The site to be covered on this target, a pyridoxamine 5'-phosphate oxidase putative domain-containing protein from Winkia, poses a mixed chemical problem. Its N-terminal stretch is largely hydrophobic, while the neighboring strands and loops bring in arginines, a histidine and an aspartate. A nanobody has to fit the greasy part and find suitable partners for the polar groups around it.

Target sequence: MSIPVPFTSLAQVLKNYNSATLITLREGGFAKVMTVDPILKGGKILVANPRQSIKQNVAANNHVTLLWQPLQRHGWTLIVDGYGTIVADLLEIQMHSGMLHRPRAHGDGPAATVY

Starting nanobody: QVQLVESGGGLVQPGGRLRLSCAASGFTFSELFMQWYRQSPGTERELVAAIDDEDGDTDYGDSVKGRFTISRDNAKTTVYLEMNSLKPEDTATYYCSAFAEGTFYWGRGTQVTVSS

The two are predicted to dock like this:
Amino acid sequence: MSIPVPFTSLAQVLKNYNSATLITLREGGFAKVMTVDPILKGGKILVANPRQSIKQNVAANNHVTLLWQPLQRHGWTLIVDGYGTIVADLLEIQMHSGMLHRPRAHGDGPAATVY
Amino acid sequence: QVQLVESGGGLVQPGGRLRLSCAASGFTFSELFMQWYRQSPGTERELVAAIDDEDGDTDYGDSVKGRFTISRDNAKTTVYLEMNSLKPEDTATYYCSAFAEGTFYWGRGTQVTVSS
């Protein structure tokens, strides 16, 4: 089950989540996967102090994914695909799409709340 | 030329029923994520029901679960909301929403009023 989430709802949706997983694309290998604490500001998602490997990945391919795991059993995973830009010591992410996702087997979990 | 047009709203007594329709045009309809949202004056818009693109899985807001049913007819490019056991709290403008390729599309809304 997938439910799209508009950017204007993202701040409200994120109240039900903690840290995110940032996924960036490495050339010729596995994805780079790490925990981050993004904030919303100025119509963008911001990640402070990205490591050099993240800067290199984003410079080569600006497609990034943020993933927030549910805090409740069989809750919704929030998945945000976006375009990354490095500005000084910030990774700025312009959201392309946001989705709440869970497999059908998790249908006994809490309902999605999107404003 | 993408369009969503809601219909079927109106005035109904508590305990009554309504069926909302949303006709979609200018899309590859089978690939759409379709939703119903509602908004009352002075409140935030809220998700009421969702139906995903391929396997037709559905989800509902807690306040409408068991009373409302979302469905889609791909041949008619239409999504429906069957509304049963209506309450005064269901009074709102109901908006059809479609999501495709990173973009949300919204209808103009249809008014539902539940009043004695």

Residues are numbered sequentially along each chain, without an antibody numbering scheme. All structures and outcomes here come from computational prediction, and no binding was measured.

In the starting model, the binder's F33, Q35, F99 and F104 gather around target P4, while its A50 and L47 meet target I3. Binder D52 and D57 lie against target M1, and D57 and D59 form salt bridges with target R104 and R102, respectively. The framework covers target V114 and Y115. Each design is made from the baseline, meaning the best one so far, and is compared with it.

## Design 1: position 52

D52->V ranks far worse than the starting design. The CDR2 aspartate rests against target M1, and with valine there the complex has no reliable pose. A nonpolar group might seem a natural neighbor for methionine, but the loss of charge or the added branching may disturb this spot. The swap is dropped.

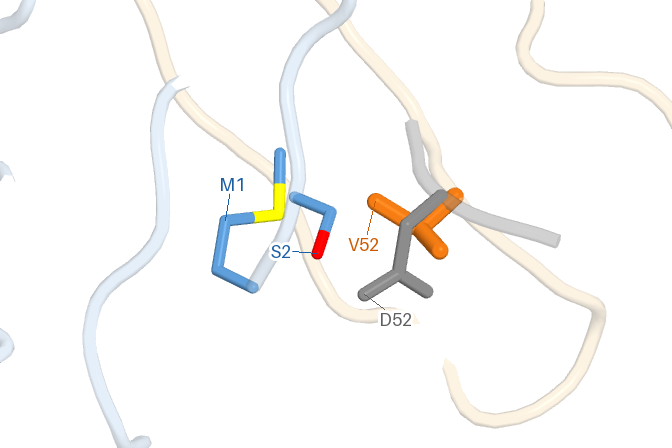
D52->V, laid onto the earlier design's pose near target M1 and S2, with the old side chain gray, the new one orange and target residues blue. Only one of the repeated predictions is pictured each time, with dashes for its possible hydrogen bonds; the text counts only contacts that most of the models share.

## Design 2: positions 33 and 101

F33->Y/E101->Q is inferior by the score. In the baseline, F33 of CDR1 covers target S2, P4 and M99, while E101 of CDR3 only grazes target H96. The variant cannot be placed with confidence, and the two swaps cannot be judged separately here. Neither is kept.

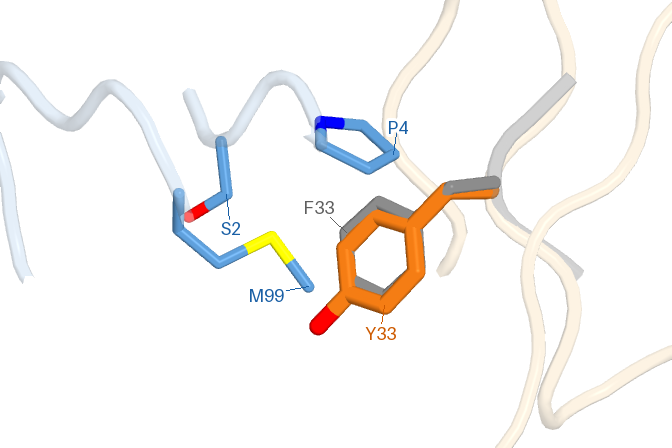
F33->Y, shown with target S2, P4 and M99.

## Design 3: position 102

G102->P is predicted to bind far better. The CDR3 glycine hardly reaches target H96, whereas the proline ring sits against it. Next door, binder E101 gains a hydrogen bond to H96 and a contact with target S97. Proline restricts the backbone as well as adding surface, so it plausibly holds the loop in a shape that presents the glutamate well. This becomes the baseline.

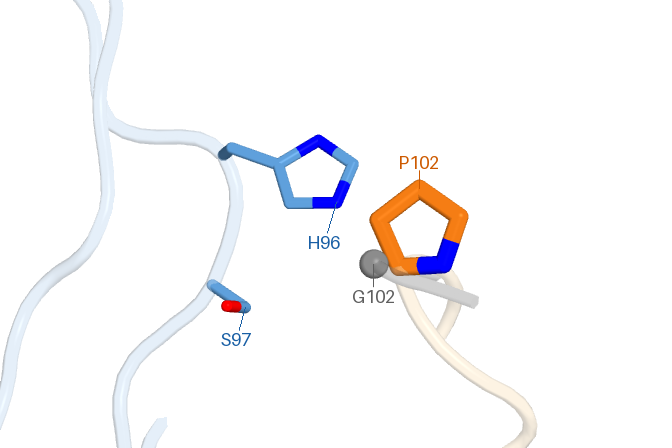
G102->P, shown with target H96 and S97.

## Design 4: position 35

With Q35->E, the design ranks far lower. The glutamine, at the end of CDR1, touches target P4, and the glutamate version yields no dependable pose. The side chains are almost the same shape, so the likely cost is burying a charge beside a proline that cannot compensate it. Q35 stays.

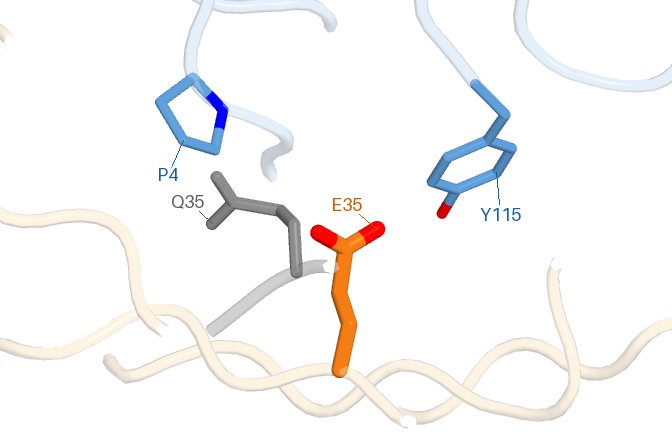
Q35->E, shown with target P4 and Y115.

## Design 5: position 101

E101->Q is computed to be strongly unfavorable. The binder's glutamate touches target H96 and S97 and hydrogen-bonds to the histidine. Glutamine loses H96 altogether and bonds to S97 instead. A carboxylate is a good partner for a histidine NH, and the serine bond appears to be a poor substitute. The glutamate is retained.

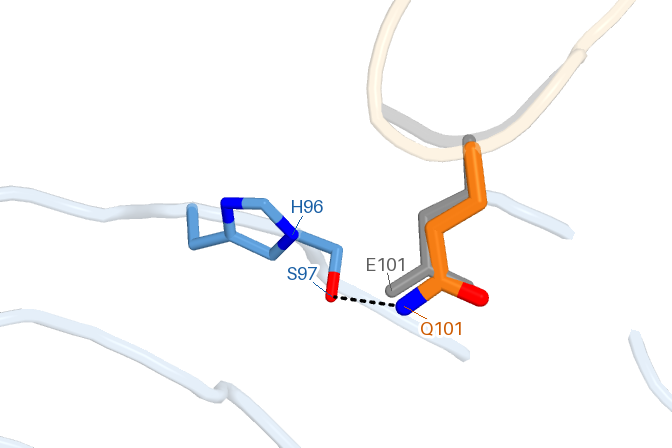
E101->Q, shown with target H96 and S97.

## Design 6: positions 59 and 99

D59->M/F99->L ranks much worse. In CDR2, D59 touches target W76, pairs with target R102 and hydrogen-bonds to the backbone of target A112. Methionine trades those polar links for nonpolar contact with target I3, W76, A111 and A112. In CDR3, leucine still meets target P4 and M99, as the phenylalanine does.

Elsewhere, binder D55 and D57 gain contacts with target R104, and binder E101 switches its hydrogen bond from target H96 to S97. The lost polar links are a plausible cause, but either swap could contribute. Both are discarded.

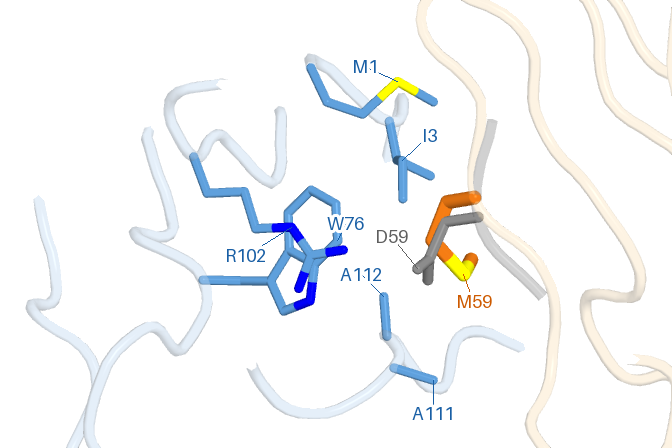
D59->M, shown with target M1, I3, W76, R102, A111 and A112.

## Design 7: position 55

D55->S is superior by the score. Aspartate and serine alike only brush target R104 from CDR2, and the visible gain is a contact between binder D59 and target M1. The contacts do little to explain the result, though removing a charge from such an acidic loop may ease its internal repulsion. S55 joins P102 in the baseline.

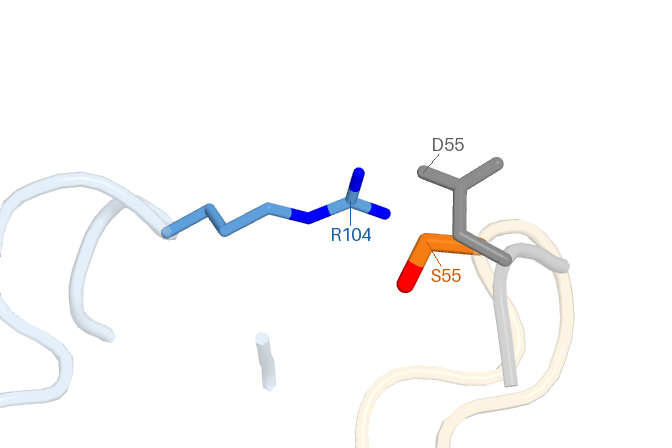
D55->S, shown with target R104.

## Design 8: position 101

E101->Q, now on the S55 background, ranks far lower. In this baseline the glutamate lies close to target D81, a like-charge approach that glutamine removes. However, glutamine again leaves target H96 and hydrogen-bonds to target S97. Keeping the histidine interaction seems to matter more than relieving the repulsion, and E101 stays.

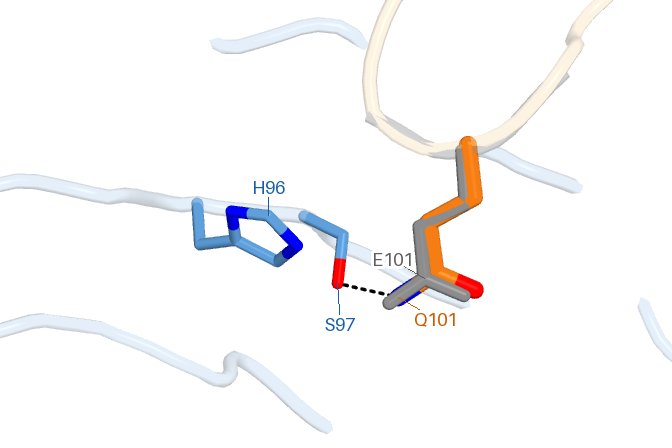
E101->Q, shown beside target H96 and S97.

## Design 9: position 50

A50->V is predicted to bind much worse. The CDR2 alanine contacts target I3, and valine reaches target M1 as well. Binder D52 gains a hydrogen bond to the backbone of target S2, and binder E101 gains one to target S97. But binder D59 loses both M1 and its bond to the backbone of target A112. The extra bulk probably crowds a snug corner and displaces its neighbors. Alanine is kept.

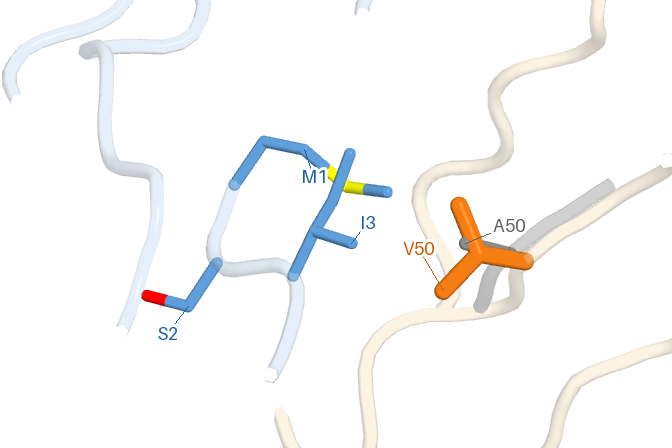
A50->V, shown with target M1, S2 and I3.

## Design 10: position 33

F33->Y on its own ranks about level with the baseline. Tyrosine covers target S2, P4 and M99 just as phenylalanine does, and its hydroxyl finds no new bond across the interface. The shared aromatic ring seems to do the work. The baseline is unchanged.

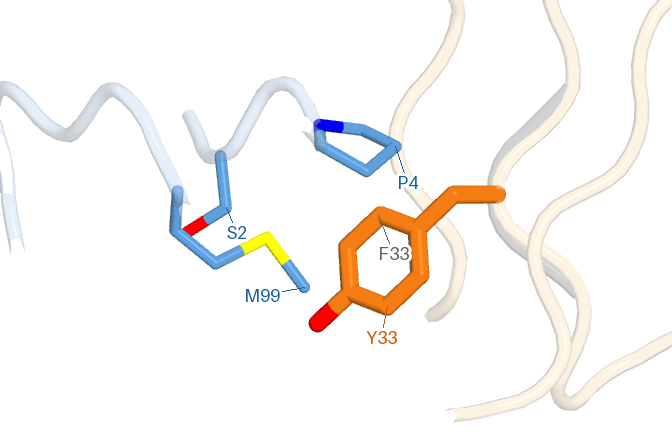
F33->Y, shown against target S2, P4 and M99.

## Design 11: position 52

For D52->Y, the computed effect is heavily unfavorable. Where the binder's aspartate meets target M1, tyrosine leaves the pose uncertain, so no new contacts can be read. The ring may be too large, although, like valine, it also removes the carboxylate. The swap is not carried forward.

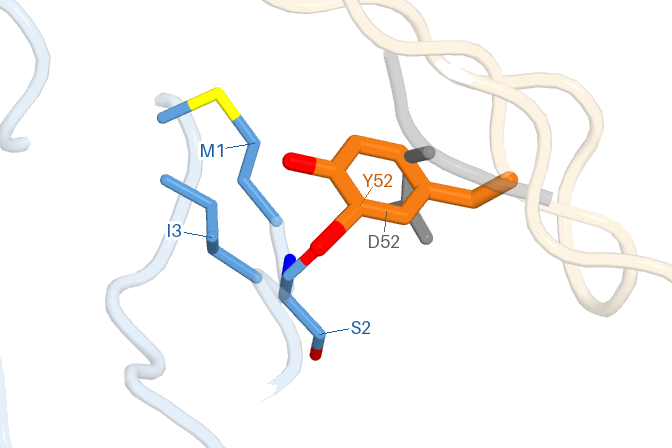
D52->Y, shown with target M1, S2 and I3.

## Design 12: position 99

F99->I is far inferior by the score. The binder's phenylalanine spans target P4 and M99, while isoleucine reaches only P4. Binder Q35 also loses P4, and binder E101 moves away from target D81 and loses its hydrogen bond to target H96. Binder D52 does gain a bond to the backbone of target S2. The broad, flat ring probably supports the surrounding contacts in a way that a smaller aliphatic group cannot. F99 remains.

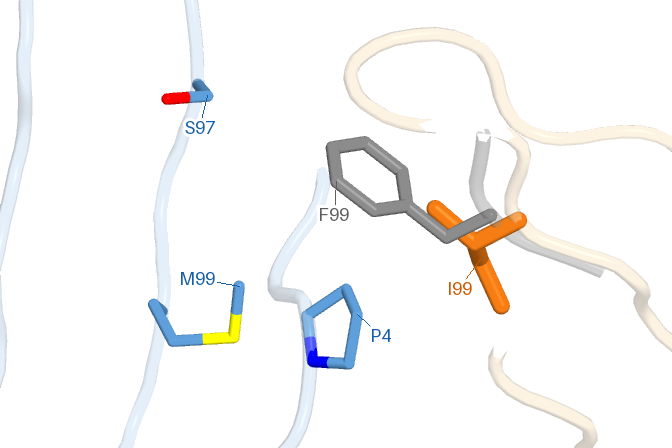
F99->I, shown with target P4, S97 and M99.

## Design 13: position 52

D52->T ranks far worse. Threonine keeps the contact with target M1, but binder F33 loses target S2 and binder D59 loses its bond to the backbone of target A112. Binder E101 picks up a hydrogen bond to target S97. Valine, tyrosine and threonine differ in size and polarity, yet all lack the charge, which suggests that the carboxylate helps organize this region. The aspartate stays.

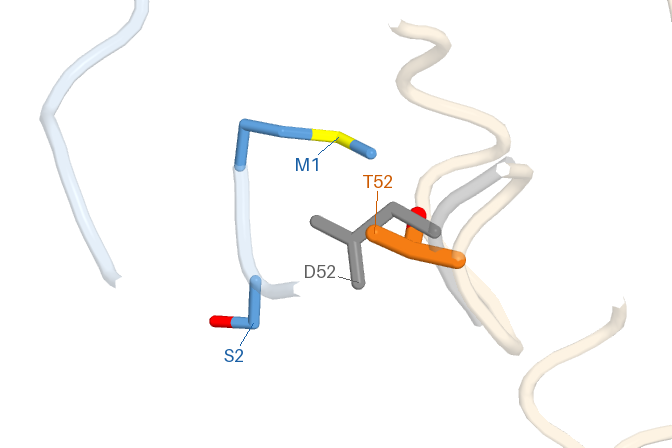
D52->T, shown with target M1 and S2.

## Design 14: position 57

D57->Q is computed to be roughly neutral. The CDR2 aspartate touches target M1 and forms a salt bridge with target R104, while glutamine lies against both without the charge pairing. That bridge may be worth little, as solvent-exposed ones often are, or the new contact may make up for it. The baseline keeps D57.

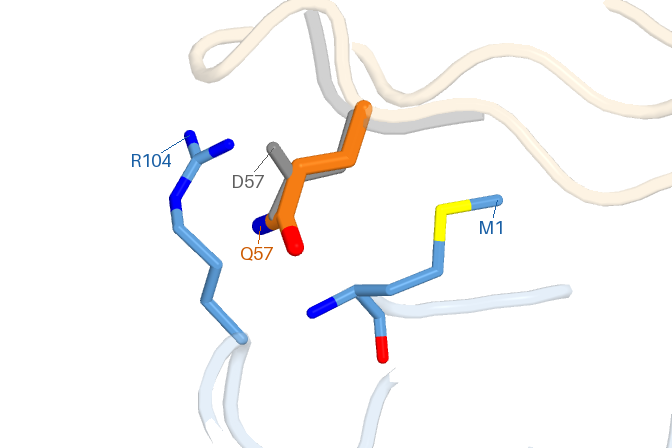
D57->Q, shown with target M1 and R104.

## Design 15: position 59

The D59->L design is predicted to bind far worse. The binder's aspartate sits among target M1, I3 and W76, linked to target R102 and the backbone of target A112. With leucine, no trustworthy pose emerges. It is similar in shape but can make neither polar link, which suggests that these outweigh any hydrophobic gain and fits the earlier methionine variant. D59 is retained.

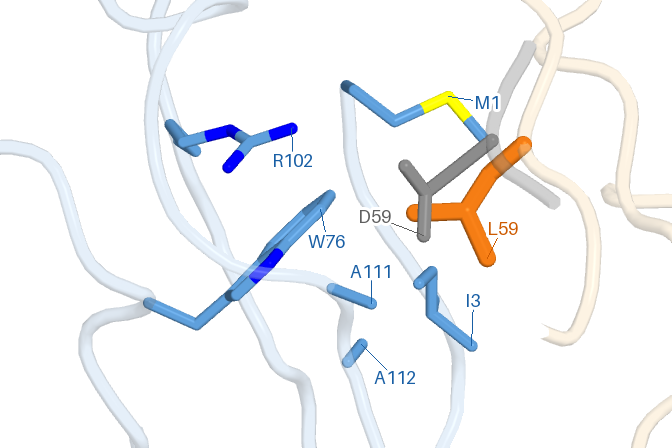
D59->L, shown with target M1, I3, W76, R102, A111 and A112.

## Design 16: positions 33 and 101

F33->Y/E101->Q ranks lower than the current baseline. Tyrosine preserves the contacts with target S2, P4 and M99, while glutamine again gives up target H96 and bonds to target S97. On this same baseline, F33->Y alone is neutral and E101->Q alone is strongly unfavorable, so the glutamine is the likely cause. The pair is set aside.

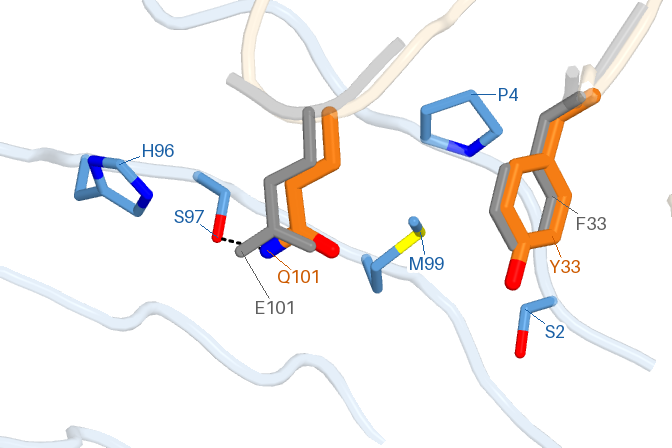
F33->Y/E101->Q, shown with target S2, P4, H96, S97 and M99.

## Design 17: positions 33 and 53

F33->Y/D53->P is predicted to bind better. Tyrosine again covers target S2, P4 and M99, and CDR2 position 53 makes no consistent target contact as either aspartate or proline. Nearby, binder D52 gains a hydrogen bond to the backbone of target S2, and the backbone of binder S55 bonds to target R104.

Since tyrosine alone is neutral, the gain points to the proline or to the combination. Proline may steady CDR2 while removing another of its clustered charges. The S2 bond is unlikely to be the whole explanation, because it also appears with A50->V and F99->I. Both swaps are kept.

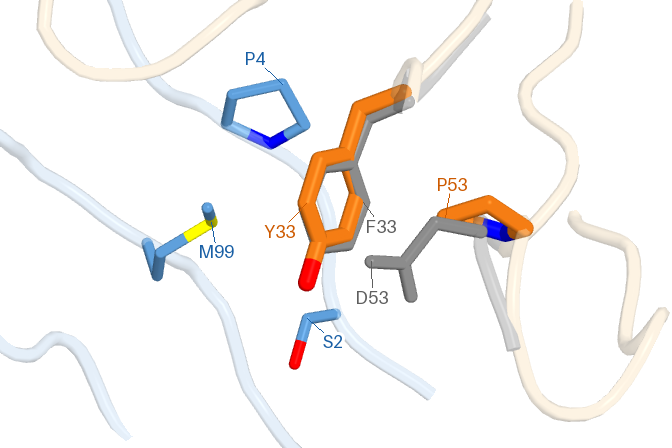
F33->Y/D53->P, shown with target S2, P4 and M99.

## What this target wants from a binder

The best design overall carries F33->Y/D53->P/D55->S/G102->P. It ranks far higher than the start, and its interface is predicted with confidence.

Final nanobody: QVQLVESGGGLVQPGGRLRLSCAASGFTFSELYMQWYRQSPGTERELVAAIDPESGDTDYGDSVKGRFTISRDNAKTTVYLEMNSLKPEDTATYYCSAFAEPTFYWGRGTQVTVSS

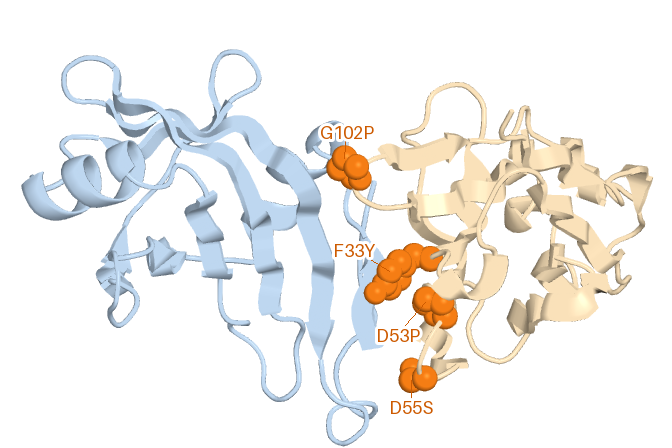
The whole final complex, with the target pale blue, the binder pale orange and the side chains that differ from the start as orange spheres.

The predictions favor aromatic cover for target P4 and M99, with phenylalanine at binder position 99 and either phenylalanine or tyrosine at 33. Beside them, position 35 does best as neutral glutamine, and position 50 as a small alanine against target I3. Binder F104 covers target P4 to P6, and framework Y37, E46 and L47 hold target V114 and Y115, with L47 bonding backbone to backbone with V114. These last positions are never varied, so their preferences are untested.

Among the binder's acids, the predictions favor keeping D52 by target M1 and S2, D59 for target R102 and the A112 backbone, and E101 for target H96, even with target D81 close by. The other acids tested are more negotiable: 57 tolerates glutamine, and 55 prefers serine. Proline is favored at binder position 102, against target H96, and also at 53 when paired with Y33, probably in part because it shapes the loops.

The swaps to avoid, by these predictions, are those that neutralize binder D52, D59 or E101, put an acid at 35, enlarge A50 or trade the ring of F99 for an aliphatic side chain.